User: An aspartate sits in a loop at this site on a Pseudomonas MarR-family transcriptional regulator. How does my nanobody meet it?

Target: MEAFFFGYQAFTAKADEMLERRGLSRVHQRIVFFIGRYPDLSVKELLDRLGVSKQALNMPLRQLTEMGLVQGVASPTDKRKRLLCLTPDGTSLEESLRREQVKLLQKAFAQAGEAAVDGWMAVNRALGDSRQA

Starting nanobody: QVQLQESGGGLVQAGGSLRLSCAAAGRTSGIYFMGWFRQAPGKEREFVGTMNWISGTLYYADSVKGRFIISRDNAKNTVYLQMNSLKPEDTAVYYCAATGLLKKGPEPEEYWGQGTQVTVSS

A model of the two together, with the target as the first chain:
């Protein structure tokens, strides 16, 4: 329990600092991550993946849009449906945040060794599977 | 600013095939969708199909699904429309269209080619 807590704090620390300099928070990072990861994501699909209410999403999503990091486009097959995408600036932000977290993980993996990494992956997969419907 | 140039239109008999090309020039780094619309005489312009330029995901109108195939050449910034099993009702001017994302701004830009005529005779 304690190791998981401090590992999470370490994993998020640099990204939180980078986000704070832009007036952003972890919710904004999660938004740009999912929009970048899943092409043509609708707002409803984003809500489902984030597991948050529409009210909790509305302001952060508007902020990202106003900053030119996210844009909506009309669905090609349903003009009433808006699809979310990262702008070039949004892609650059998501990549820079992810790069810093990858650097931290790579250093930890090198210190812990291959067997520990395999175990860490297995545990995290098990946790992730128990969260999905 | 993005410029689109279509080619490959022409006359073909029903059941035949044609391949359209559309090359993009200019500021192409922000293209998000690139694809095709068509307009028959006296009708509204209608969606044919498009590709998400980032992911490769394809979208087709129901009327062409299974007969038309969209592909691309990334090195040339070119999208293709392979039209198979053509029917007289496919007769139209075919337009290349692209959706561009701005580095800053609320709305994407839309770009259109000048169109190429496709005529399917019975």
């Amino acid at each position: 329990m304690e190791a998981f807590f401090f590992g999470y704090q370490a994993f998020t620390a640099k990204a939180d600092e980078m986000l704070e300099r832009r007036g952003l928070s972890r919710v904004h990072q999660r938004i740009v991550f999912f929009i970048g990861r899943y092409p043509d994501l609708s707002v409803k699909e984003l809500l489902d993946r984030l597991g948050v209410s529409k009210q909790a999403l509305n302001m952060p999503l508007r902020q990202l849009t106003e900053m030119g990091l996210v844009q909506g486009v009309a669905s090609p097959t349903d003009k009433r449906k808006r699809l979310l995408c990262l702008t070039p600036d949004g892609t650059s932000l998501e990549e820079s945040l992810r790069r810093e977290q990858v650097k931290l993980l790579q250093k930890a993996f090198a210190q812990a060794g291959e067997a520990a990494v395999d175990g860490w992956m297995a545990v995290n997969r098990a946790l992730g599977d128990s969260r999905q419907a | 600013q993005v410029q689109l140039q279509e080619s490959g239109g022409g006359l073909v008999q029903a059941g035949g095939s044609l391949r359209l090309s559309c090359a993009a020039a200019g500021r192409t780094s922000g293209i998000y969708f690139m694809g095709w619309f068509r307009q028959a005489p006296g009708k509204e312009r209608e969606f044919v199909g498009t590709m998400n330029w980032i992911s490769g995901t394809l979208y087709y109108a129901d009327s062409v699904k299974g007969r038309f195939i969209i592909s691309r050449d990334n090195a040339k910034n070119t999208v293709y429309l392979q039209m198979n099993s053509l029917k007289p009702e496919d007769t139209a001017v075919y337009y290349c269209a692209a959706t561009g994302l701005l580095k800053k701004g609320p709305e994407p830009e839309e770009y259109w080619g000048q169109g190429t005529q496709v005529t399917v005779s019975s």

Expert: Every structure and outcome here is a model's prediction, with no binding measurements behind it. Numbering is sequential along each chain, not an antibody scheme.

That aspartate, target D40, accepts hydrogen bonds from binder Y32 in CDR1 and from N52 and Y59 in CDR2. Binder F33, F47, T50 and Y59 gather around target P76, while CDR3 reaches target Q71, V73, R82 and C85. Each trial is compared with the reference, the best design so far.

User: I'm considering ordering Y59Q. Does it bind better or worse than the start?

Expert: Far worse, by prediction. Binder Y59 bonds to target D40 and lies against P76 and T77. Glutamine can form hydrogen bonds but lacks the broad ring, which may matter here. The variant has no reliable placement.

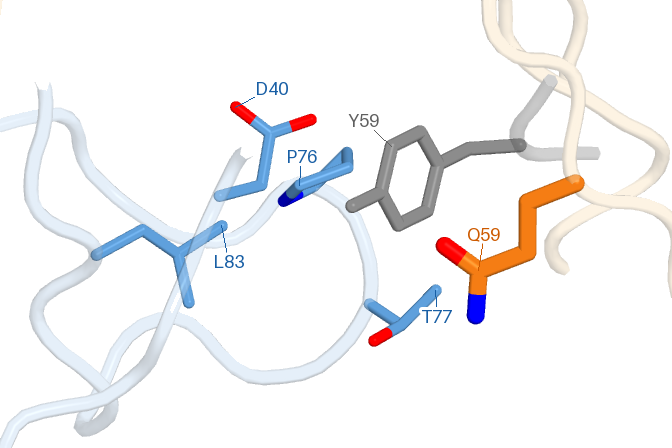
Y59Q beside target D40, P76, T77 and L83, with the old side chain gray, the new one orange and target residues blue. Only one of the repeated predictions is pictured each time, with dashes for its possible hydrogen bonds; only those that persist from model to model count as bonds in the text.

User: Does binding rise after F33V/T57K?

Expert: No, predicted binding falls sharply. In CDR1, F33 nestles against target D40, V73 and P76, whereas T57 in CDR2 only grazes D40. Valine may leave a gap, but with two mutations and no dependable pose, neither can be blamed alone.

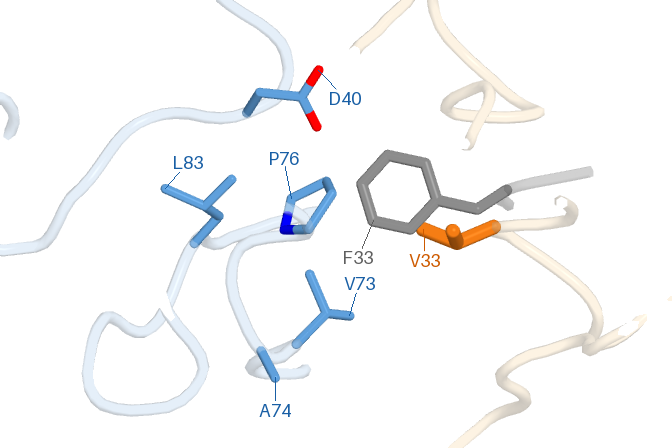
F33V with target D40, V73, A74, P76 and L83.

User: Where does T57R/L101P stand?

Expert: Behind the reference in the prediction, with an uncertain pose. L101 in CDR3 rests on target Q71 and C85. Proline could cost that packing and constrain the loop, though the bulky arginine at 57 could also contribute.

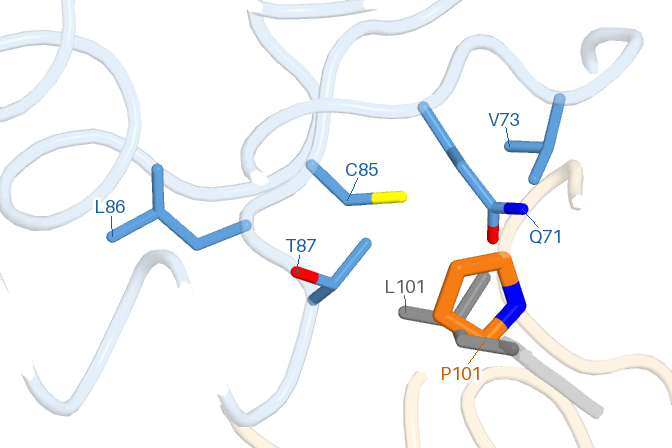
L101P laid onto the earlier design's pose, with target Q71, V73, C85, L86 and T87.

User: Would Y59I bind better or worse?

Expert: Worse; expected binding drops. Isoleucine makes no lasting contact and the pose shifts. Binder Y32, F33 and F47 gain packing on target D40, L83 and T77, respectively, but S55 leaves P39, L101 leaves C85, and E107 loses its salt bridge to R82. Hydrophobicity alone seems unable to replace tyrosine.

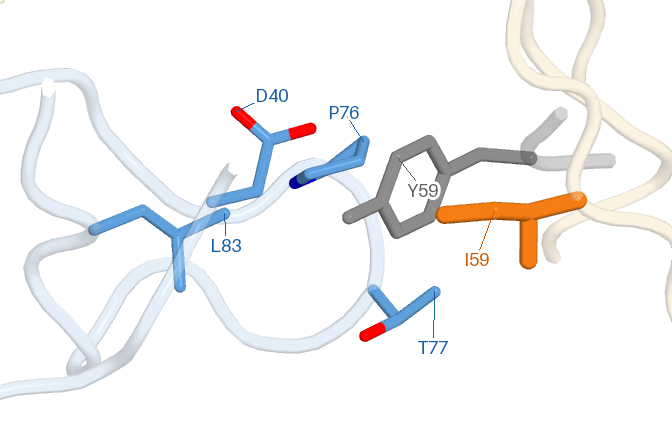
Y59I with target D40, P76, T77 and L83.

User: Determine whether binding rises after G100A.

Expert: Yes, it is predicted to rise, and G100A enters the reference. Neither residue at this CDR3 position touches the target consistently, so contacts don't explain the gain. Alanine may steady the loop by limiting backbone freedom.

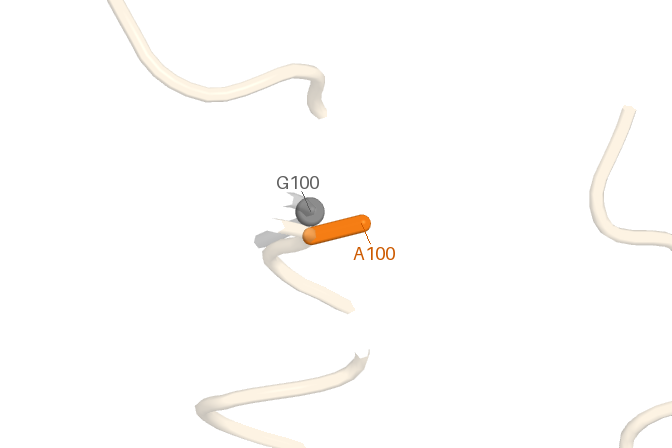
G100A, with no target residue near enough to draw.

User: Where does S55N/Y59P/K103I stand against that reference?

Expert: Far behind, as modelled, with no trustworthy pose. S55 in CDR2 sits against target P39, and K103 in CDR3 skims G68 and D89. Proline removes Y59's ring and hydroxyl, which fits the earlier losses there, but the effects aren't separable.

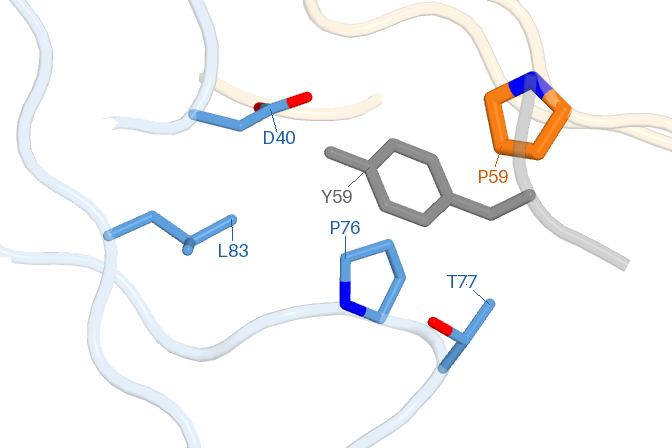
Y59P with target D40, P76, T77 and L83.

User: Is Y32R/L102F/G105Q a better or worse one to order?

Expert: Much worse, the model predicts. Y32 bonds to target D40 and covers V73 and C85. In CDR3, L102 makes a backbone hydrogen bond to target Q71, which G105 brushes. The variant can't be placed with confidence, so which contacts suffer is unclear.

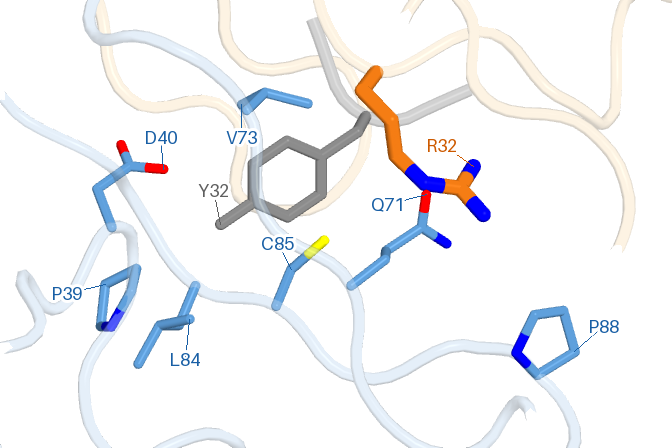
Y32R with target P39, D40, Q71, V73, L84, C85 and P88.

User: Does binding rise with G30S/F33Y/K103G?

Expert: Yes, computed binding rises, and all three are carried forward. S30 in CDR1 gains contact with target P88. Y33 keeps phenylalanine's packing, and its hydroxyl suits D40, adding a hydrogen bond. G103 makes a backbone bond to Q71, perhaps because glycine lets the loop turn closer. Binder L101 also gains target T87, while P108 leaves Q71. The credit belongs to the set.

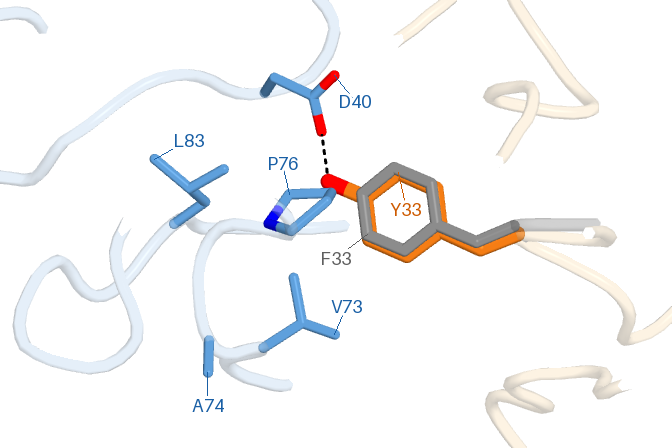
F33Y with target D40, V73, A74, P76 and L83.

User: Where does N52D stand?

Expert: Far behind the new reference by prediction, without a credible pose. N52's amide can donate a hydrogen bond to target D40. Aspartate is similar in shape but lacks that donor and probably repels D40.

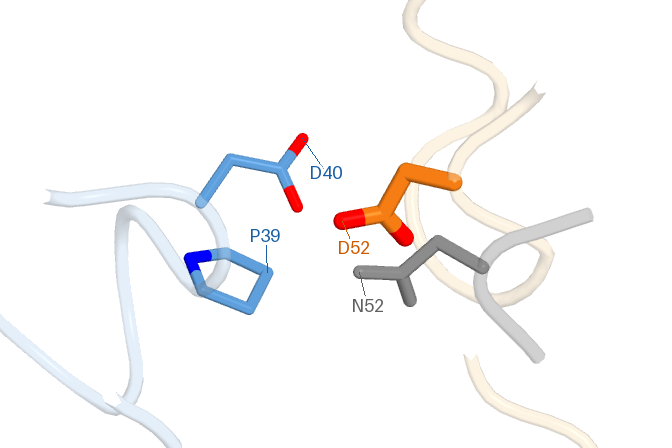
N52D with target P39 and D40.

User: Would Y32R alone bind better or worse?

Expert: Worse; predicted binding drops. Y32 bonds to both the side chain and backbone of target D40 and lies on V73 and C85. Arginine retains only C85, and binder Y33 stops packing on D40. Tyrosine's geometry apparently matters more here than an opposite charge.

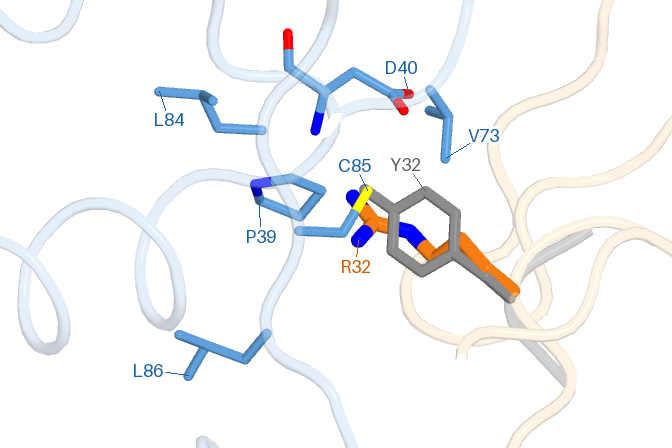
Y32R with target P39, D40, V73, L84, C85 and L86.

User: Determine whether binding rises after N52T.

Expert: No, modelled binding falls steeply. Threonine keeps a hydrogen bond to target D40 and even packs against it, so the contacts don't account for the loss. Its branching might sit poorly in this loop.

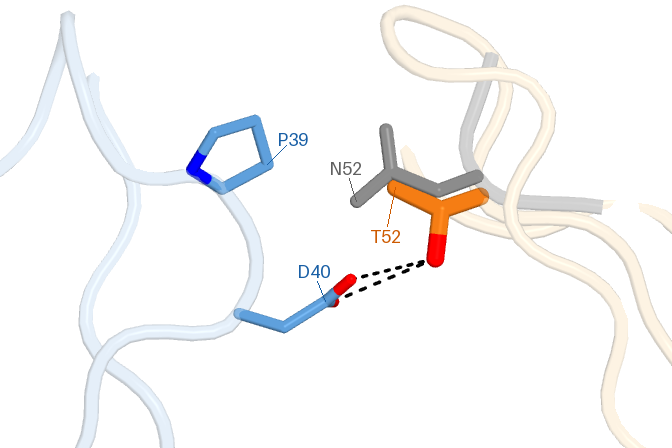
N52T with target P39 and D40.

User: How does N52L compare with the reference?

Expert: It is predicted to trail. Leucine is near asparagine in size, but its side chain cannot hydrogen-bond and only grazes target P39 and D40. Binder S55 also loses its contact with P39.

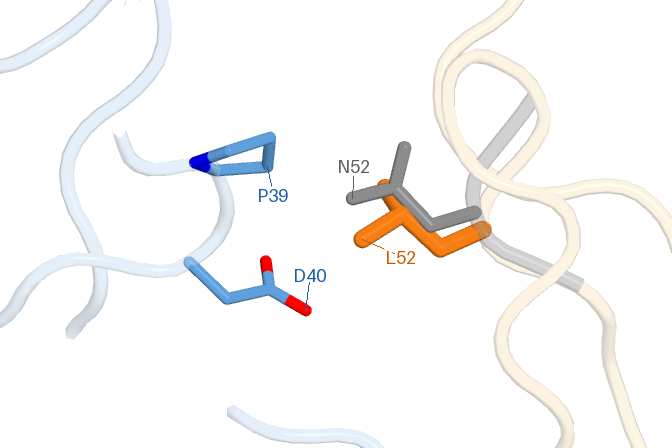
N52L with target P39 and D40.

User: If I order S29N/L102T, should I expect better or worse binding?

Expert: Better; predicted binding improves, making this the reference. Position 29 in CDR1 still just brushes target P88, and T102 keeps the backbone bond to Q71, while binder Y32 loses its packing on V73. These contacts explain no gain, and neither mutation is tested alone.

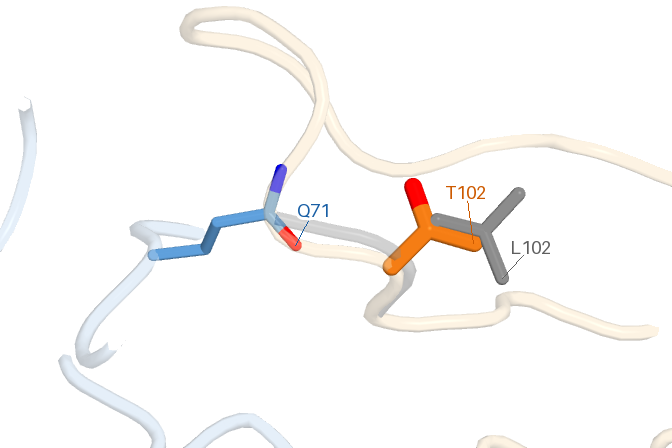
L102T with target Q71.

User: Does binding rise after N29Y/G103I/G105D?

Expert: No, it is expected to fall a long way. Y29 settles on target P88, D105 keeps glycine's backbone bond to Q71, Y32 regains V73, and T102 adds a bond to Q71. However, I103 loses its Q71 bond and only skims target G68 and D89. Binder E107 also loses its backbone bond to Q71, and L101 leaves T87. Replacing the glycines may distort CDR3, though no single cause is isolated.

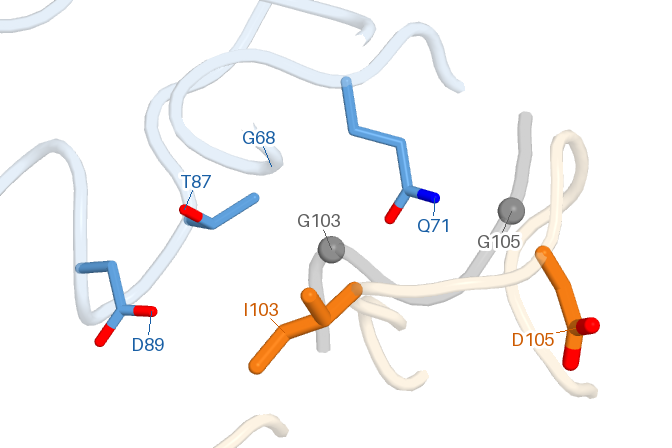
G103I and G105D with target G68, Q71, T87 and D89.

User: Where does N52Q stand?

Expert: Behind the reference, as computed. Glutamine keeps the amide but is a carbon longer, and it makes only glancing contact with target P39 and D40, losing the hydrogen bond. Together, the substitutions at 52 suggest that asparagine's exact reach, shape and polarity all matter.

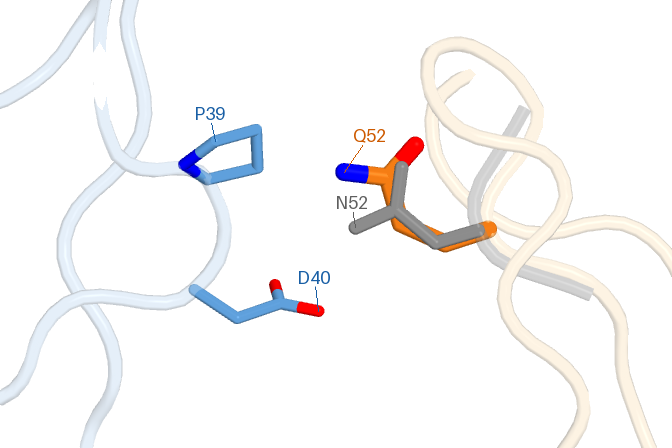
N52Q with target P39 and D40.

User: Which design is best overall?

Expert: The one carrying S29N/G30S/F33Y/G100A/L102T/K103G. It is predicted to bind far better than the start, with moderate confidence in its interface.

Final nanobody: QVQLQESGGGLVQAGGSLRLSCAAAGRTNSIYYMGWFRQAPGKEREFVGTMNWISGTLYYADSVKGRFIISRDNAKNTVYLQMNSLKPEDTAVYYCAATALTGKGPEPEEYWGQGTQVTVSS

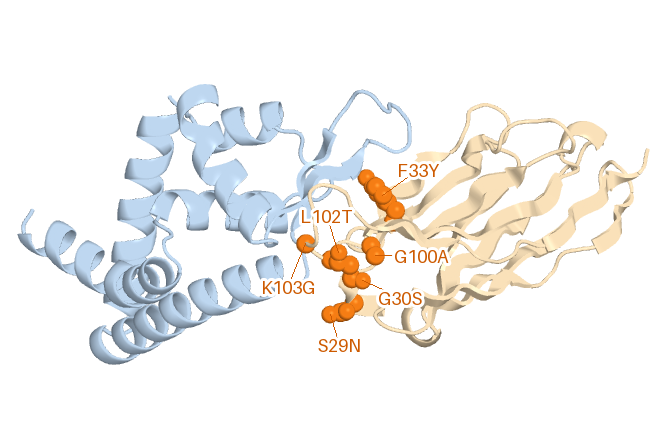
The final complex, with the target pale blue, the binder pale orange and side chains that differ from the start as orange spheres.

User: What does this target want from a binder?

Expert: The predictions favor surrounding target D40 with neutral hydrogen-bond donors: tyrosines at binder 32, 33 and 59, and asparagine at 52. The rings also supply packing, Y32 on target C85, Y33 on V73 and P76, and Y59 on P76 and T77. Binder F47 and T50 help enclose P76, and S55 meets P39.

In CDR3, they favor a loop that offers its backbone to target Q71 through T102, G103, G105 and E107, with alanine at 100. L101 provides nonpolar packing on target Q71, C85 and T87, P108 covers V73, and acidic E107 pairs with R82.

They argue against replacing N52 or Y59, or putting arginine at 32. Shrinking 33, placing proline at 101 and enlarging the glycines at 103 and 105 also look risky, though that evidence comes only from combined mutations.